# Substitutions in a minibinder against a DUF306 protein

The surface this binder covers is mostly a stretch of β-sheet, with neighboring loops supplying aromatic side chains at one edge. Leucine and isoleucine lie among hydroxyl-bearing and charged residues, so a partner meets both greasy and polar chemistry. The target is a DUF306 domain-containing protein from Rhodobacterales, possibly a single domain of it.

Target sequence: MKHLATIISLLALSACQADETISGYADPAATYVLEQINGTAFKARATIQFPEEGRISGEAPCNIYSGSQTAPYPWFAPGPMMSTKRACPDLAAESLYFEALSEMTLAEVSGNLLILTNDSGNEMLFRAR

The starting minibinder, 63 residues long: QPSFPSEKEERLAEIRRKYSQRLRSILRLIEAAASEGDDEETIELIRRFREIFEEMERELEAA

Computed backbone of the complex, before any changes:
């Protein structure tokens, strides 16, 4: 009787887990390419992906990066980014990208579109290929 | 005697702040989809806007 109750409890816990972060709402296979920061075209390549629960990764203009994002949708609160350390001509754009990304507090995703925003009215518009 | 905002007033303010940012974000997505001529996505985003707005109204009423 105790062993049966234990098994049922474990199964119930397993069945209740759902991805509440943006990776549960975005396409985990999509690569979202940055198009604009604050309405201005971004002149280098930067991408973001949501490959699994609590994770973000992508390409900054010079480096690849990854980090955590565990806030529940629609909240966005990226942790510190780990990145490679390549120098390239676009380092200024890369610094702008990471600075903007760190200031975002909300993510909304629909179809191929992703927007990150904050309470100051700043925004980053991405589109999936 | 001075008084603090009620717990209800604080809860209402938080609901309004959350949904205001969400709705503004969806409006920007509507503009992006419309500017590209993506009518299907634009219509879907308008429906999403309405759903979020109705959710906000329900939360405000229940607060």
């Amino acid at each position: 009787m105790k062993h049966l109750a234990t098994i049922i409890s474990l199964l119930a816990l397993s069945a209740c887990q759902a991805d509440e972060t943006i990776s549960g709402y975005a396409d985990p296979a999509a690569t979202y390419v940055l198009e604009q920061i604050n309405g201005t075209a971004f002149k280098a390549r930067a991408t973001i992906q949501f490959p699994e629960e609590g994770r973000i990764s992508g390409e900054a203009p010079c480096n690849i990066y990854s980090g955590s994002q565990t806030a529940p949708y629609p909240w966005f609160a990226p942790g510190p980014m780990m990145s490679t350390k390549r120098a390239c001509p676009d380092l200024a754009a890369e610094s702008l990208y990471f600075e903007a990304l760190s200031e975002m507090t909300l993510a909304e995703v629909s179809g191929n579109l992703l927007i990150l925003t904050n309470d100051s009215g700043n925004e980053m518009l991405f589109r999936a290929r | 005697q001075p008084s603090f905002p009620s717990e209800k007033e604080e809860r209402l303010a938080e609901i309004r702040r959350k949904y205001s940012q969400r709705l503004r974000s969806i409006l920007r997505l509507i503009e992006a989809a419309a500017s590209e001529g993506d009518d299907e996505e634009t219509i879907e985003l308008i429906r999403r806007f309405r759903e979020i707005f109705e959710e906000m109204e329900r939360e405000l009423e229940a607060a």

All structures here are models, and each verdict on binding is a prediction drawn from them, not a measurement.

The binder's first helix lies across the sheet, running from K18 against target W75 to E36 beside target R127. Its second helix adds E41, L45 and R48 around target E108 and S110. Each step modifies the current lead, the best design so far, and is compared with it.

## Step 1: R to D at position 22, L to F at position 29

This pair ranks far lower than the starting design. In the first helix, R22 forms a salt bridge with target E108, and L29 rests against target E108, L113 and I115. The variant cannot be placed reliably, so its contacts are unknown. Aspartate may repel target E108, or phenylalanine may crowd the sheet.

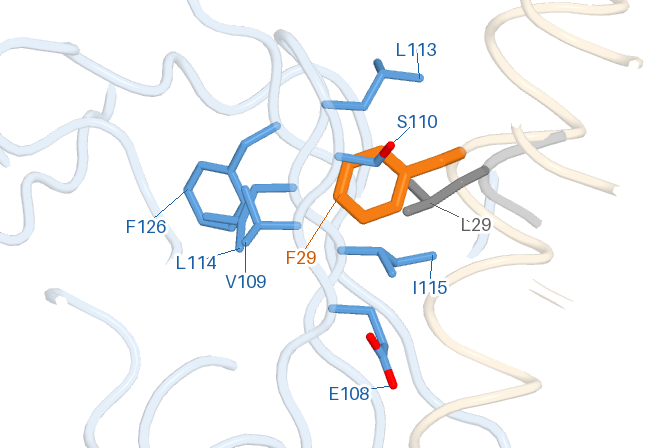
L to F at position 29, overlaid on the earlier pose near target E108, L113 and I115, with the old side chain gray, the new one orange and target residues blue. Here and below, any dashes link polar atoms that lie close in one sampled model; the text goes by what most predictions agree on, which may be fewer bonds.

## Step 2: S to L at position 25

Leucine underperforms in silico. S25, in the first helix, hydrogen-bonds to target T117. L25 gives up that bond while touching target E108, I115 and T117. One turn away, binder Q21 loses hydrogen bonds to target T105 and the T117 backbone and gains one to D119, suggesting that the added bulk disturbs its neighbor.

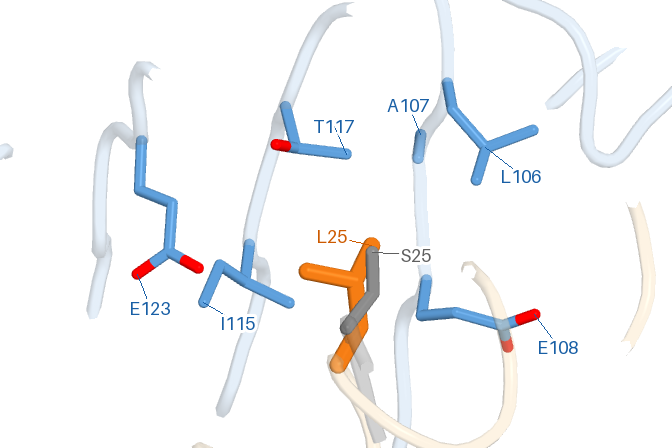
S to L at position 25, beside target E108, I115 and T117.

## Step 3: R to K at position 28

Lysine ranks about the same and is not kept. Like arginine, it reaches from the first helix to lie against target I115 and pair with target E123. Either long, positively charged side chain appears adequate.

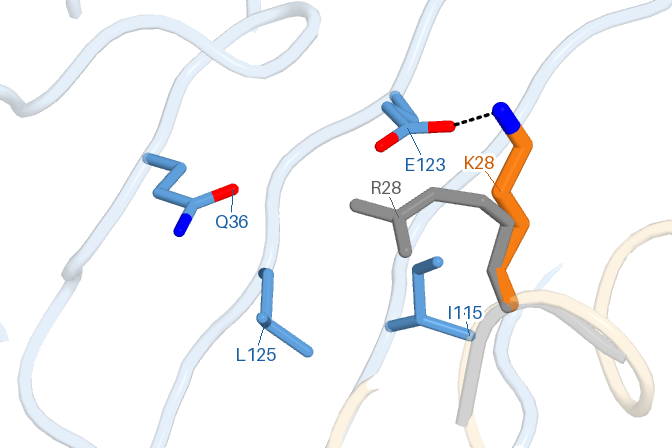
R to K at position 28, with target I115 and E123.

## Step 4: S to G at position 25

Glycine leaves predicted affinity essentially unchanged, and serine stays. G25 cannot make the side-chain hydrogen bond to target T117 and only grazes the sheet. That bond therefore seems dispensable, which points to size as leucine's problem.

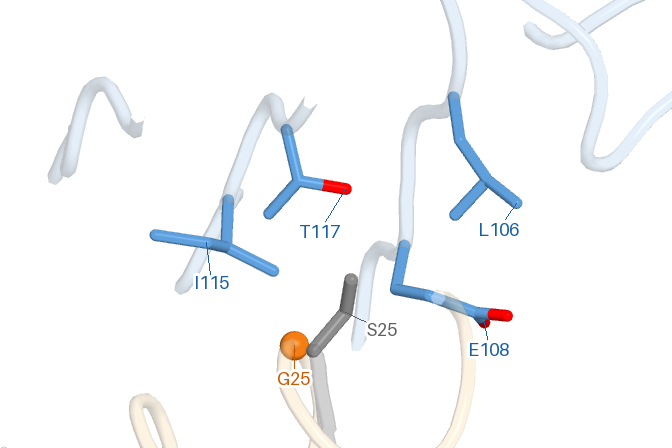
S to G at position 25, facing target I115 and T117.

## Step 5: A to V at position 32, E to D at position 36

Together these substitutions outperform the starting design in silico, and both enter the current lead. In the first helix, V32 meets target L113 and L125 as alanine does, while D36 keeps the salt bridge to target R127 without glutamate's packing. Binder R28 also gains a hydrogen bond to target Q36. Valine plausibly covers the leucines more fully, but neither substitution can be credited alone.

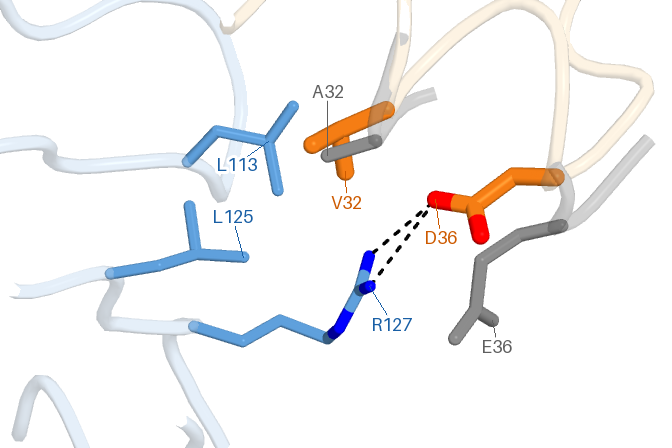
A to V at position 32 and E to D at position 36, with target L113, L125 and R127.

## Step 6: S to L at position 25

On the updated lead, leucine is expected to reduce affinity. It trades serine's hydrogen bond for contact spanning target L106, E108, I115 and T117. Meanwhile, binder Q21 loses its bond to target T105, binder R48 its bond to the target V109 backbone, and binder L29 its contact with target E108. Extra local packing seems to cost contacts elsewhere.

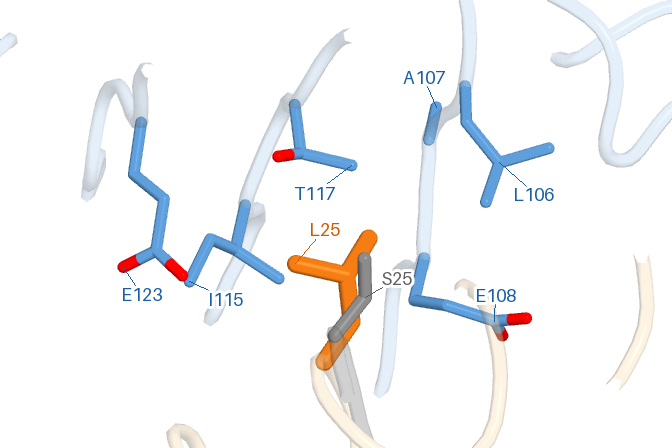
S to L at position 25, among target L106, E108, I115 and T117.

## Step 7: E to N at position 41

The asparagine variant is expected to be a stronger binder and becomes the current lead. E41, in the second helix, already touches and hydrogen-bonds to target S110. N41 preserves this and adds a bond to that residue's backbone. A neutral amide can donate as well as accept hydrogen bonds, and shedding the negative charge may itself help. Elsewhere, binder R22 loses its salt bridge to target E108 and gains contact with target W75.

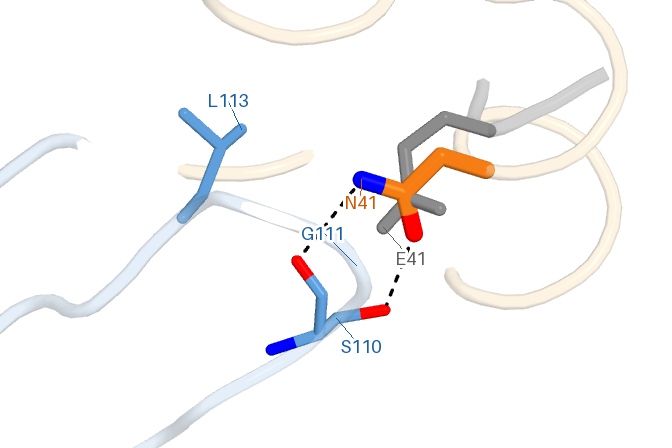
E to N at position 41, near target S110 and G111.

## Step 8: R to K at position 17, E to Q at position 57

These conservative substitutions rank level with the current lead and are dropped. R17 in the first helix only brushes target D119, and K17 has no lasting contact. Position 57, in the second helix, has none with either residue. Binder R22 regains its bridge to target E108 as it and binder K18 leave target W75, with no evident net effect.

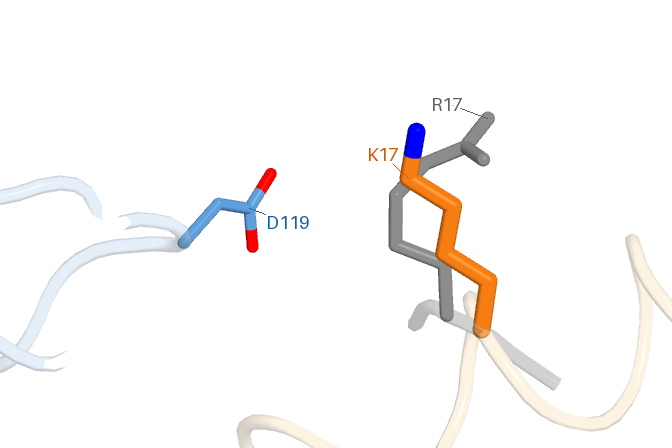
R to K at position 17, with target D119.

## Step 9: A to G at position 33, N to D at position 41

This variant is expected to be a much weaker binder. Position 33, in the first helix, skims target L113 before and after. D41, however, loses asparagine's hydrogen bonds to target S110 and scarcely reaches it. Aspartate is charged and lacks the amide donor, which could explain the loss, although glycine may also destabilize the helix.

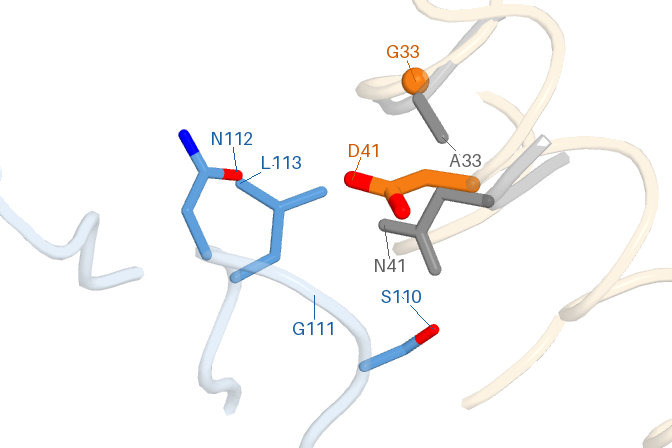
A to G at position 33 and N to D at position 41, near target S110, G111 and L113.

## Step 10: P to L at position 5, E to A at position 44

The ranking hardly moves, and neither substitution is retained. Loop position 5 makes no persistent target contact as proline or leucine. In the second helix, alanine removes only the glancing contact of E44 with target S110, so little changes at the interface.

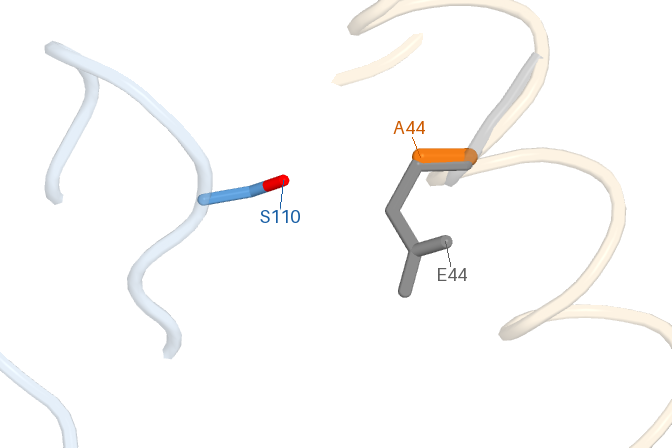
E to A at position 44, with target S110.

## Step 11: S to L at position 25

Leucine ranks lower in this background too. It spreads across target L106, A107, E108, I115 and T117 in place of serine's hydrogen bond. Binder Q21 loses its bonds to target T105 and T117 and turns to target D119. The recurring disturbance of Q21 suggests that leucine keeps the helix from seating closely.

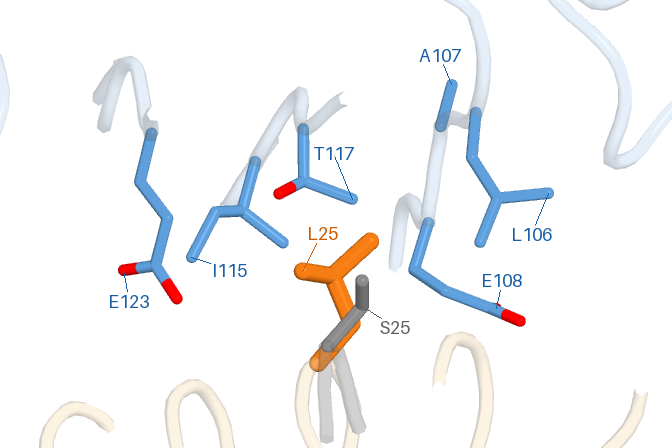
S to L at position 25, over target L106, A107, E108 and T117.

## Step 12: S to E at position 25

Glutamate underperforms severely in silico. Serine bonds to target T117, but the variant yields no dependable bound arrangement to compare. A reasonable inference is that glutamate brings both excess length and a negative charge close to target E108.

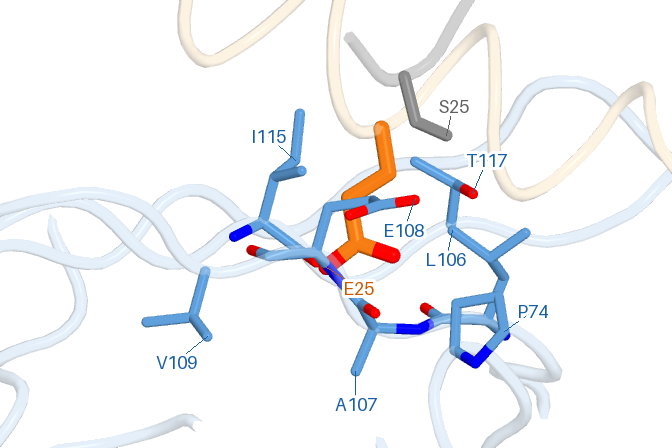
S to E at position 25, overlaid on the earlier pose near target E108 and T117.

## Step 13: A to L at position 33, L to S at position 45

The combination is expected to reduce affinity. L33 makes fuller contact with target L113 than alanine does, and S45 hydrogen-bonds to target S110 where leucine simply rests against it. Yet binder N41, a turn away in the second helix, loses its whole hold on target S110. L45 may help position that helix, though the larger residue at 33 could also displace it.

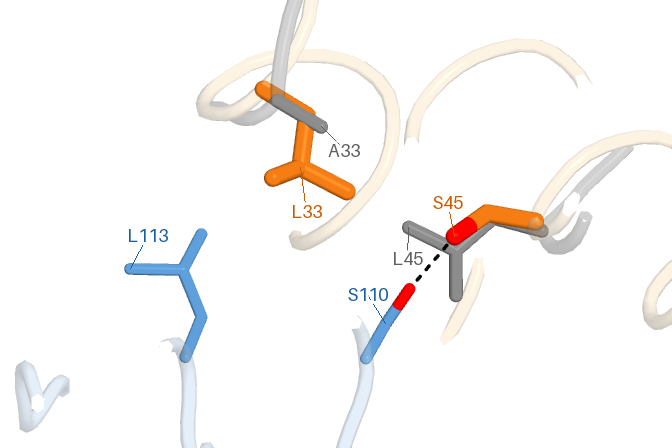
A to L at position 33 and L to S at position 45, with target S110 and L113.

## Step 14: R to K at position 28

Lysine performs on a par with the current lead in silico, and arginine remains. Contact with target I115 and the salt bridge to target E123 survive. Arginine's hydrogen bond to target Q36 disappears, so it probably contributes little.

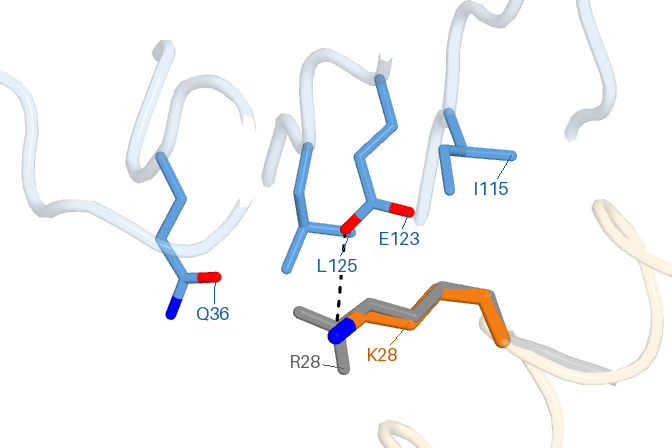
R to K at position 28, beside target Q36, I115 and E123.

## Step 15: S to R at position 25, L to F at position 29

These larger side chains rank far lower. R25 swaps serine's bond to target T117 for a salt bridge with target E108, and F29 extends leucine's footprint to target V109 and S110. However, binder K18 leaves target W75, and binder Q21 leaves target T105 and L106. Bulk at the center may pry that end of the interface apart despite the complementary charge.

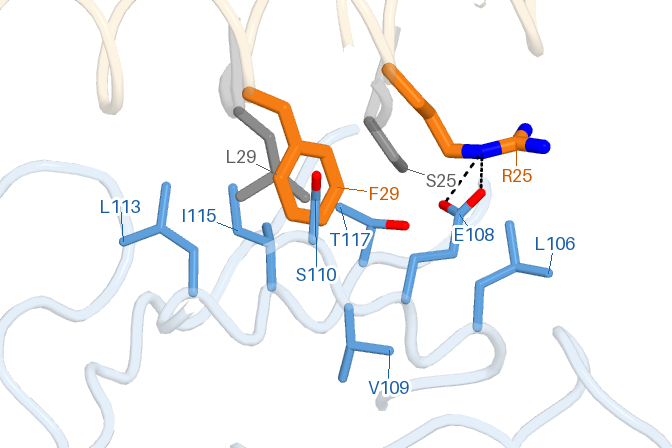
S to R at position 25 and L to F at position 29, with target L106, E108, L113 and I115.

## Step 16: K to F at position 18, N to L at position 41

Predicted affinity is about the same, so the current lead stands. F18 keeps lysine's contact with target W75 and adds target P74 and L106, a nonpolar patch suited to a ring. L41 gives up the hydrogen bonds to target S110 but lies against it and target L113. Either a gain at 18 offsets a loss at 41, or an uncharged residue at 41 suffices.

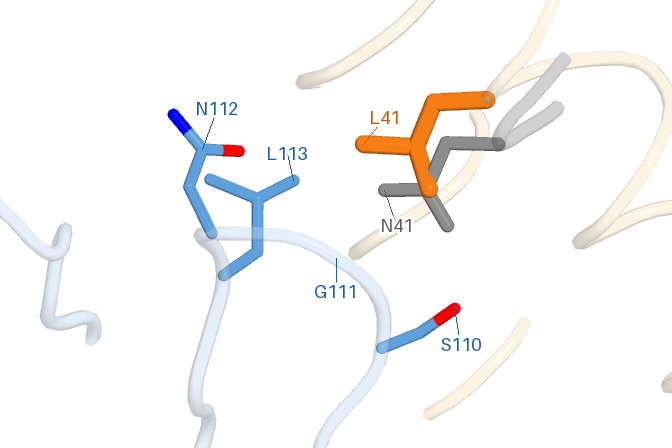
N to L at position 41, near target S110 and L113.

## Step 17: L to Y at position 29, A to F at position 33

The aromatic pair is expected to reduce affinity sharply. Y29 abandons leucine's contacts with target E108 and L113, reaching target L125 and hydrogen-bonding to target E123, while F33 settles onto target L113. The whole binder shifts, and its S25 loses the bond to target T117. The rings may be too large for the earlier arrangement.

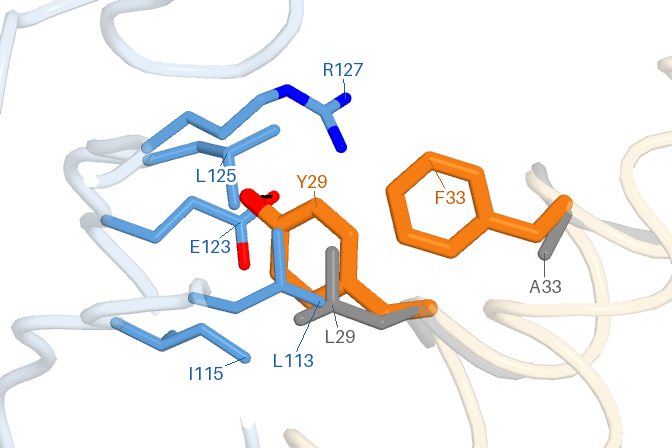
L to Y at position 29 and A to F at position 33, with the old binder overlaid on the new pose near target L113, E123 and L125.

## Step 18: S to W at position 25, D to N at position 36

This variant underperforms by a wide margin in silico. No trustworthy placement emerges, so contacts cannot explain the result. Tryptophan probably overfills the space serine occupies by target T117, while neutral asparagine cannot keep aspartate's salt bridge to target R127.

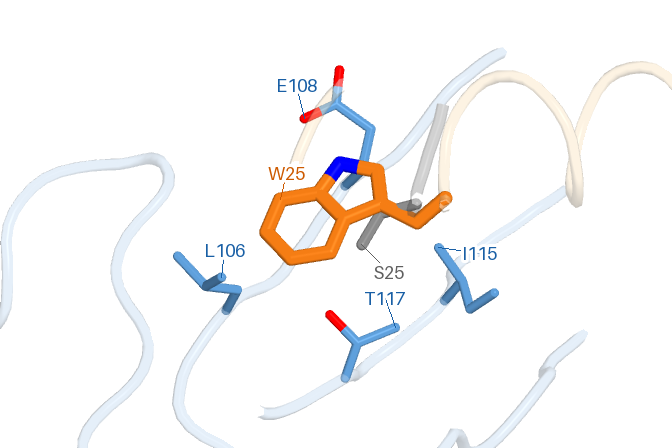
S to W at position 25, with target L106, E108, I115 and T117.

## Step 19: E to S at position 44, I to R at position 52

These second-helix substitutions rank alongside the current lead and are not adopted. Position 44 stays at the fringe of target S110. I52 just reaches target E108, whereas R52 finds no stable partner on the target. Binder R22 recovers its salt bridge to target E108, without apparent benefit.

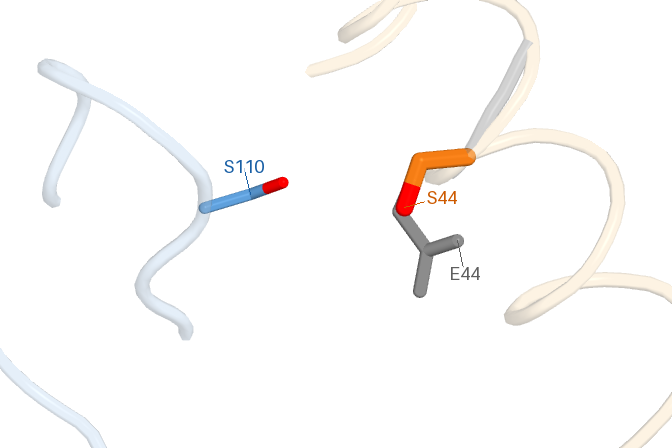
E to S at position 44, with the old binder overlaid on the new pose near target S110.

## The final design

The best design is the one from step 7, which ranks far higher than the start and has a confidently predicted interface. It carries A to V at position 32, E to D at position 36 and E to N at position 41.

Final sequence: QPSFPSEKEERLAEIRRKYSQRLRSILRLIEVAASDGDDENTIELIRRFREIFEEMERELEAA

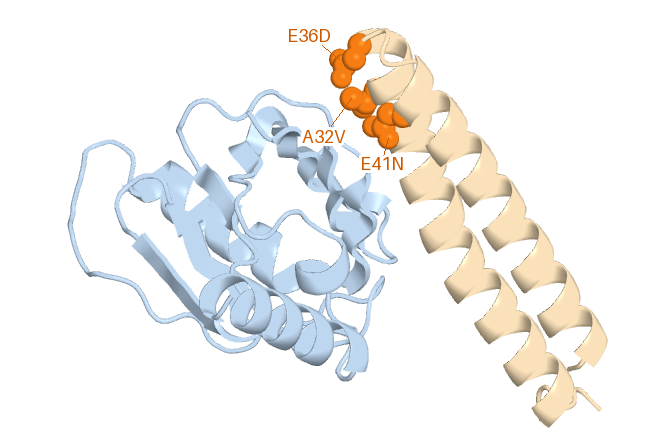
The final complex, with the target pale blue, the binder pale orange and side chains that differ from the start as orange spheres.

## What this target wants from a binder

The predictions favor a first helix that sits close to the sheet. Binder position 25 should be small, with serine and glycine faring alike. Leucine at 29 and valine at 32 cover the target's L113, I115 and L125 patch. Beside them, arginine or lysine at 28 pairs with target E123, and an acid at 36 pairs with target R127. At the other end, binder Q21 hydrogen-bonds to target T105 and T117, while binder K18 and R22 lean on the loop carrying target W75.

In the second helix, the predictions favor an uncharged residue at 41 facing target S110, with asparagine the only substitution shown to improve the ranking alone. Binder L45 packs alongside it, and binder R48 supplies a positive partner for target E108.

The clearest things to avoid are larger residues at 25, even when they add contacts. Aromatics at 29, aspartate at 22 or 41, serine at 45 and replacements for alanine at 33 also appear in lower-ranking designs, but only in paired substitutions, so their individual costs remain uncertain.